# A nanobody against a YCII-related domain-containing protein

The target was a bacterial YCII-related domain-containing protein: MYLVNIILKPQAAQAENAAEMFDRHRAWFADYFQKDRFLMLAPYLDQEHAGVIIARAKNRAELDNILAEDVYYPDLADYEVREFKAAMAADARPFQGQ

The starting nanobody, numbered sequentially along its chain, was: DVQLVESGGGLVQAGGSLRLSCAASGFTFEFSLMYWGRQAPGKGREWVSDISSISGRTYYASSVKGRFTISRDNAKNTLYLQMNNLKPEDTALYYCVKRYALYGGIEDVWGQGTQVTVSS

This is the structural model for those sequences.
């Protein structure tokens, strides 16, 4: 399991095609969510253009290939990755949107 | 070793069609982002179209949208570009490209290219 912290750089948010890039970014994480590879996608409420993903991958190399399909990778956003083991987990679907 | 071999280029009149193929080997094709790039005479390399690994979602440069269709056949390890209503400005060397993720960065692998020449 991986935590991925994604923070867009100013040049991505200020680009003339910023809306098109964001649409591609949104499609990317929606596709991986639909395929159960991303388990949670959460924009931060205290920071614009930033969010967290909880991801399933066999190893870091597979995760890196998934991240490389994001339109912002590697230079238009910062990607901080931490591997973890879920010791306890609740069903988070009842809390979507909170 | 990653190998990308393009084919299907040629000389065609404006308004005509061509289908490009890229035979891929040396990597797990179905898990890879693939794209087509091109280089017109005297110009830099230009992104044309890409196709996602997970869902087959497609994206196109504005200059080719509605005329070109990217597709992939994972069983054959083959990437395709169907080019319809070709224009003289589409004349270029067309490249199959595999995105290669490295820790903290990317490195794209390019094929040798296939020439497309569109006459008026």

All structures and binding effects described here were inferred by computation, not observed in experiments.

## The three CDR loops

Round 1 put asparagine in place of Ser52 and glutamine in place of Tyr59 in CDR2, with leucine in place of Arg99 in CDR3. The variant underperformed the starting design in silico. Neither could be placed reliably on the target, so contacts offered no explanation, and the start remained the baseline.

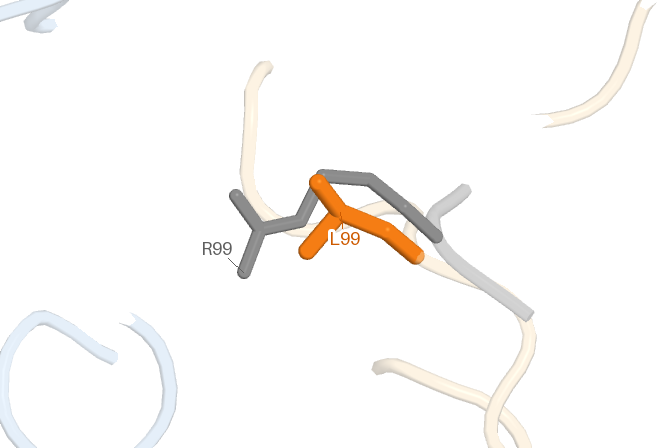
Leucine (orange) in place of Arg99 (gray), with the old binder laid onto the new pose and no target residue (otherwise blue) near enough to draw. In every panel, a dashed line is a polar contact in that particular model; the discussion ignores those that don't recur across predictions.

In round 2, isoleucine in place of Leu33 in CDR1 was predicted to diminish binding and was dropped. It moved the side chain's branch nearer the backbone, but without a dependable pose the cause stayed unclear.

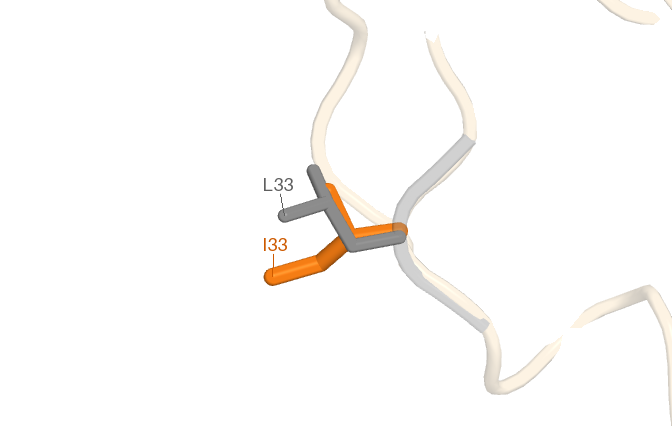
Isoleucine in place of Leu33, with the old binder laid onto the new pose.

With tyrosine in place of Ser32 in CDR1, the modelled interface improved in round 3. The nanobody now took a well-defined position, its new ring resting against Asn65 on a target helix. The aromatic side chain probably supplied a packing surface that serine was too small to offer. This became the baseline.

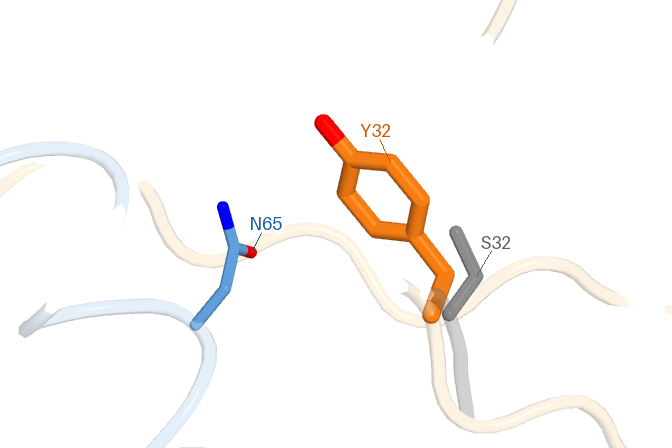
Tyrosine in place of Ser32, beside target Asn65.

Round 4 combined aspartate in place of Leu33, glutamine in place of Arg57 and tryptophan in place of Ala101, one in each CDR. The set was predicted to be severely damaging and was discarded. In the baseline, Leu33 lay against target Glu69, Arg57 touched target Ala27 and formed a salt bridge with Asp31, and Ala101 met target Asp64 and made a backbone hydrogen bond with Asn65. The variant had no reliable pose. Charge repulsion, a lost salt bridge and crowding were all plausible causes.

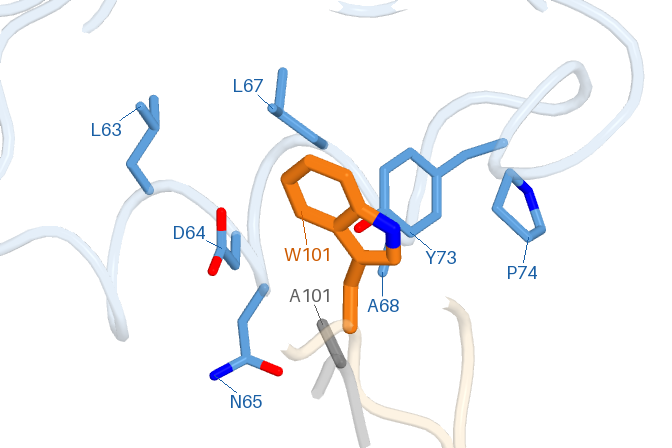
Tryptophan in place of Ala101, overlaid on the earlier pose near target Asp64, Asn65, Ala68 and Tyr73.

## CDR2 and CDR3 along the target's helices and Tyr73 loop

Round 5 placed aspartate in place of Arg99, threonine in place of Tyr100 and glutamine in place of Ile106, all in CDR3. By the model, this variant was far less likely to bind. Arg99 had packed against target Ala68, Tyr100 had grazed target Asn65, and Ile106 had covered the target's loop residues Tyr73 and Pro74. The pose became uncertain, perhaps through lost nonpolar packing, and the baseline stood.

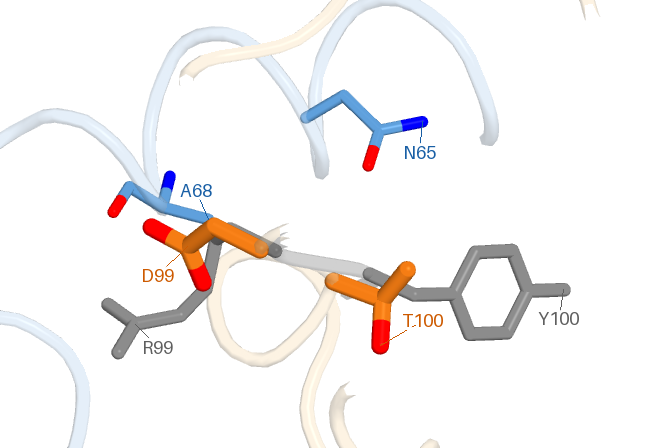
Aspartate in place of Arg99 and threonine in place of Tyr100, overlaid on the earlier pose near target Asn65 and Ala68.

Round 6 tried histidine in place of Ser53 and phenylalanine in place of Ile54 in CDR2, with valine in place of Gly105 in CDR3. The modelled interface deteriorated, and none was kept. His53 retained serine's hydrogen bonding to target Glu69 but not to target Tyr32. Phe54 added target Arg37 to isoleucine's partners, Tyr32 and Lys35, while position 105 still only skimmed target Tyr73. Elsewhere, binder Ser52 and Ser55 gained hydrogen bonds and Leu102 gained packing, but Arg99 left target Ala68. The losses may have outweighed the additions.

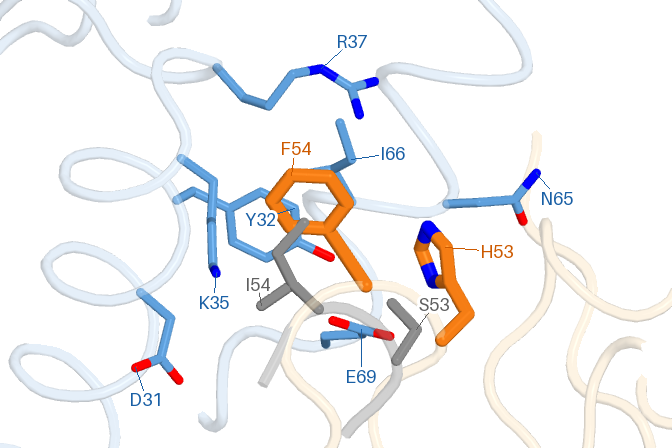
Histidine in place of Ser53 and phenylalanine in place of Ile54, near target Tyr32, Lys35, Arg37 and Glu69.

Tyrosine in place of Ser53, histidine in place of Ala101 and aspartate in place of Tyr103 together underperformed badly in silico in round 7 and were set aside. No trustworthy pose remained. Rings may have crowded the sites where Ser53 bonded to target Tyr32 and Glu69 and where Ala101 met target Asp64. That same acid, lightly touched by Tyr103, could also have repelled the new aspartate.

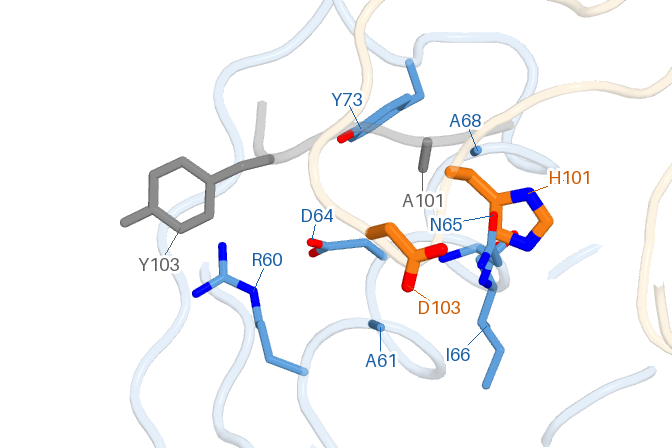
Histidine in place of Ala101 and aspartate in place of Tyr103, overlaid on the earlier pose near target Arg60, Asp64 and Asn65.

In round 8, lysine in place of Ile106 was predicted to diminish binding sharply and was rejected. Isoleucine had packed against target Tyr73 and Pro74, and this substitution alone unsettled the pose. A flexible, charged side chain apparently suited those rings poorly.

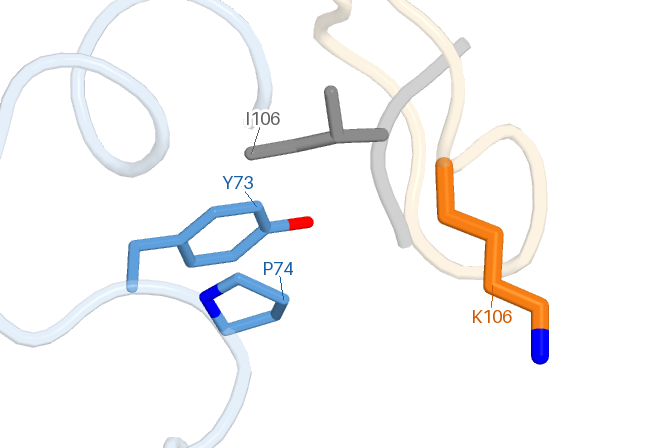
Lysine in place of Ile106, with target Tyr73 and Pro74.

Round 9, with valine in place of Tyr103, was predicted to be highly damaging, leaving the baseline unchanged. Tyrosine had only brushed target Asp64, so its contacts did not explain why the model could no longer settle on a pose.

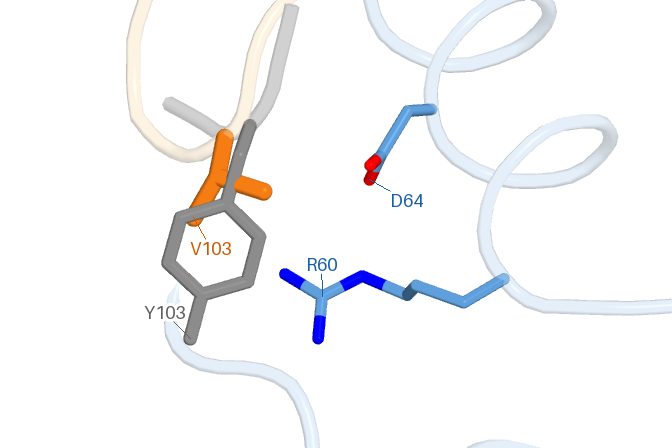
Valine in place of Tyr103, with target Arg60 and Asp64.

## Around the target's Glu69 and Arg24

Leucine in place of Ser52 in CDR2 made binding less likely, by the model, in round 10, and serine stayed. Leucine packed against target Glu69, which serine had scarcely reached, while binder Ser55 and Arg57 gained contacts with target Asp31. One possible cost was covering a charged group with a bulky hydrocarbon.

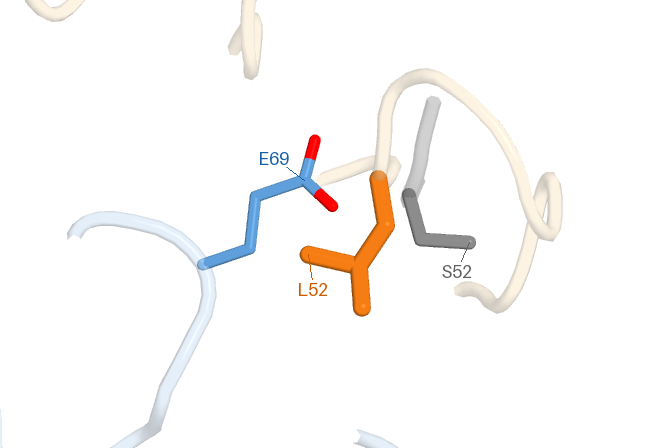
Leucine in place of Ser52, beside target Glu69.

Round 11 brought alanine in place of Tyr59, proline in place of Tyr100 and tyrosine in place of Gly105. The modelled interface deteriorated greatly, and the baseline held. Alanine removed the ring that had leaned on target Arg24. Positions 100 and 105 had only grazed target Asn65 and Tyr73, but adding proline and removing glycine could have reshaped CDR3. The variant had no clear pose, and these effects could not be separated.

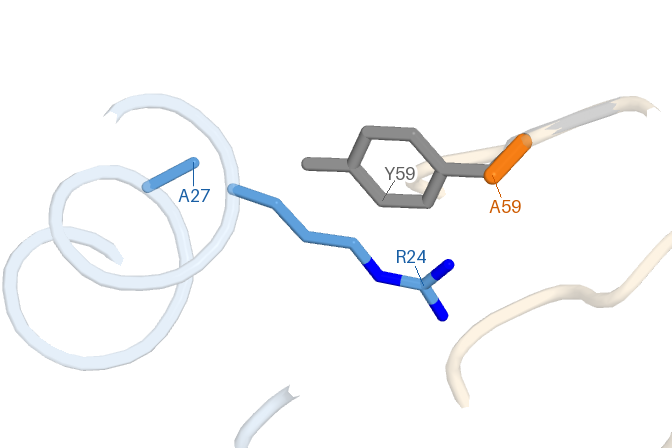
Alanine in place of Tyr59, overlaid on the earlier pose near target Arg24 and Ala27.

Threonine in place of Ser52 was predicted to boost binding in round 12 and was carried forward. Its own contact with target Glu69 remained marginal. However, binder Leu33 gained a backbone hydrogen bond with that glutamate, Arg57 packed against target Asp31, and framework Lys65 formed a salt bridge with target Glu20. Unlike leucine, threonine kept a hydroxyl and added little bulk, possibly steadying the loop.

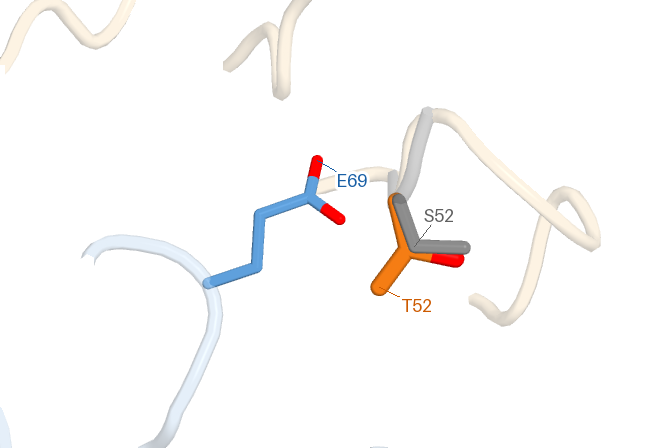
Threonine in place of Ser52, beside target Glu69.

## CDR3 and its neighbours

In round 13, glutamate in place of Gly105 outperformed the baseline in silico and was retained. Like glycine, it hardly touched target Tyr73, but binder Tyr103 now rested against target Arg60. The benefit may have come indirectly, through the positioning of CDR3.

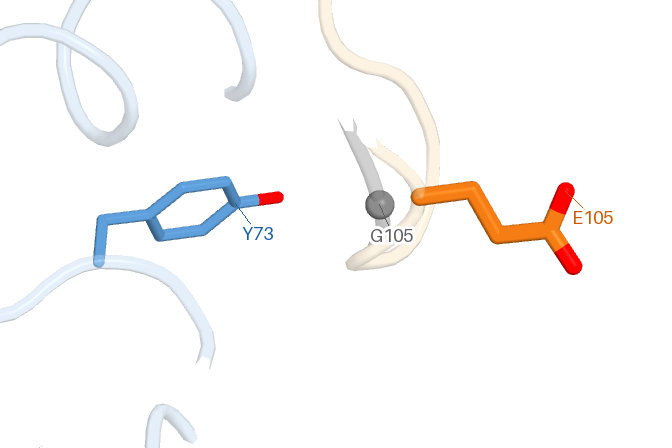
Glutamate in place of Gly105, beside target Tyr73.

Round 14 tested leucine in place of Ile106, which left the nanobody much less likely to bind, by the model. The pose became unreliable even though size and hydrophobicity were conserved, suggesting that packing against target Tyr73 and Pro74 depended on branching. Isoleucine stayed.

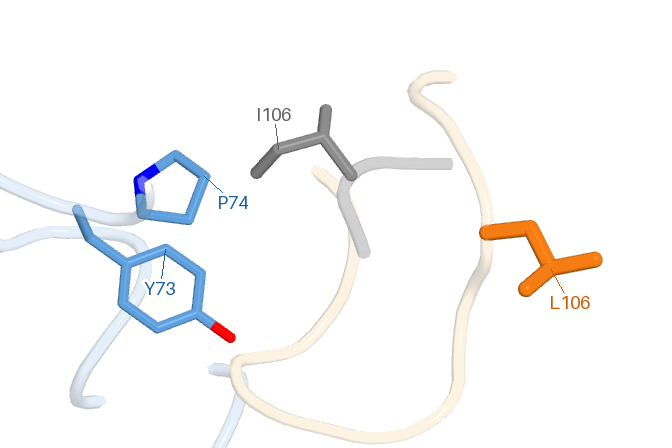
Leucine in place of Ile106, overlaid on the earlier pose near target Tyr73 and Pro74.

Round 15 joined leucine in place of Arg57, lysine in place of Arg99 and valine in place of Glu105. The variant greatly underperformed in silico and was dropped. Leucine could not reproduce Arg57's salt bridge with target Asp31, a plausible reason for the uncertain pose. Disturbing Arg99's packing against target Ala68, or removing Glu105 near target Tyr73, might also have contributed.

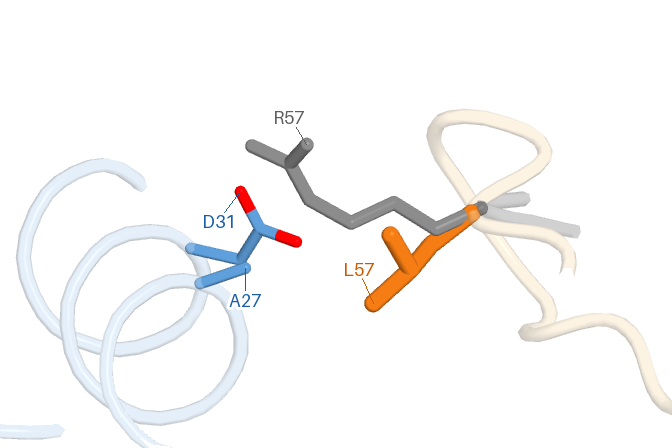
Leucine in place of Arg57, overlaid on the earlier pose near target Ala27 and Asp31.

Round 16 introduced aspartate in place of Phe31 in CDR1, with leucine in place of Tyr100 and histidine in place of Leu102 in CDR3. The combination was predicted to be advantageous and was kept. The aspartate brushed target Glu69, whereas phenylalanine had lacked a steady partner. Leu100 met target Asn65 more lightly than tyrosine had, and His102 grazed target Asp64 but no longer Ala61. Binder Ala101 also lost its backbone hydrogen bond with target Asn65, so the contacts did not account for the gain.

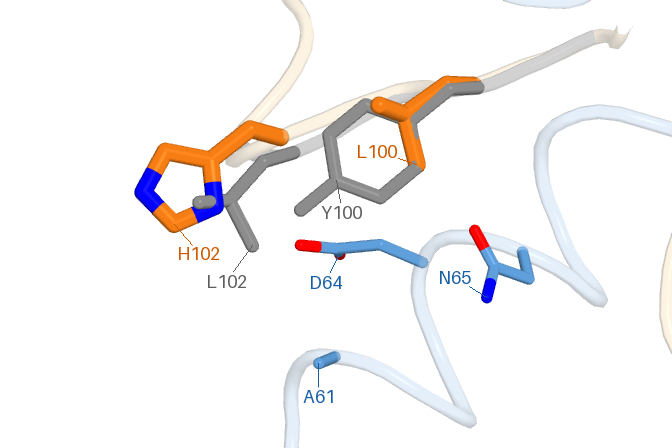
Leucine in place of Tyr100 and histidine in place of Leu102, near target Ala61, Asp64 and Asn65.

## The whole interface

The best design, from round 16, far outperformed the start in silico: DVQLVESGGGLVQAGGSLRLSCAASGFTFEDYLMYWGRQAPGKGREWVSDITSISGRTYYASSVKGRFTISRDNAKNTLYLQMNNLKPEDTALYYCVKRLAHYGEIEDVWGQGTQVTVSS

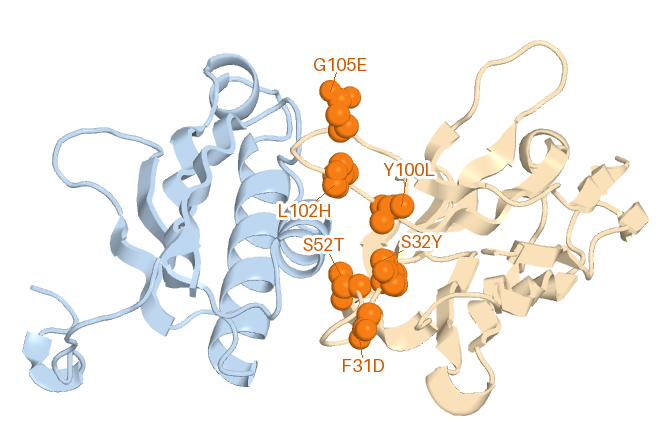
The final complex, with the target pale blue, the binder pale orange and side chains differing from the start as orange spheres.

The predictions favored a binder spanning the target's helices and its Tyr73 loop. Single substitutions supported tyrosine at binder position 32 against target Asn65, threonine at 52, tyrosine at 103 near target Arg60, glutamate at 105, and specifically isoleucine at 106 against target Tyr73 and Pro74.

Other preferences rested on modelled contacts and combined substitutions, and were less certain. They included nonpolar binder Leu33 and small, hydrogen-bonding Ser53 at target Glu69, nonpolar Ile54 at target Tyr32 and Lys35, and positive Arg57 opposite target Asp31. Acidic Asp50 and aromatic Tyr59 engaged target Arg24, Arg99 met target Ala68, and compact Ala101 fitted against target Tyr73.

The predictions argued against leucine at binder position 52, valine at 103, and lysine or leucine at 106. More tentatively, they disfavored rings at 53 or 101 and removing the charge at 57.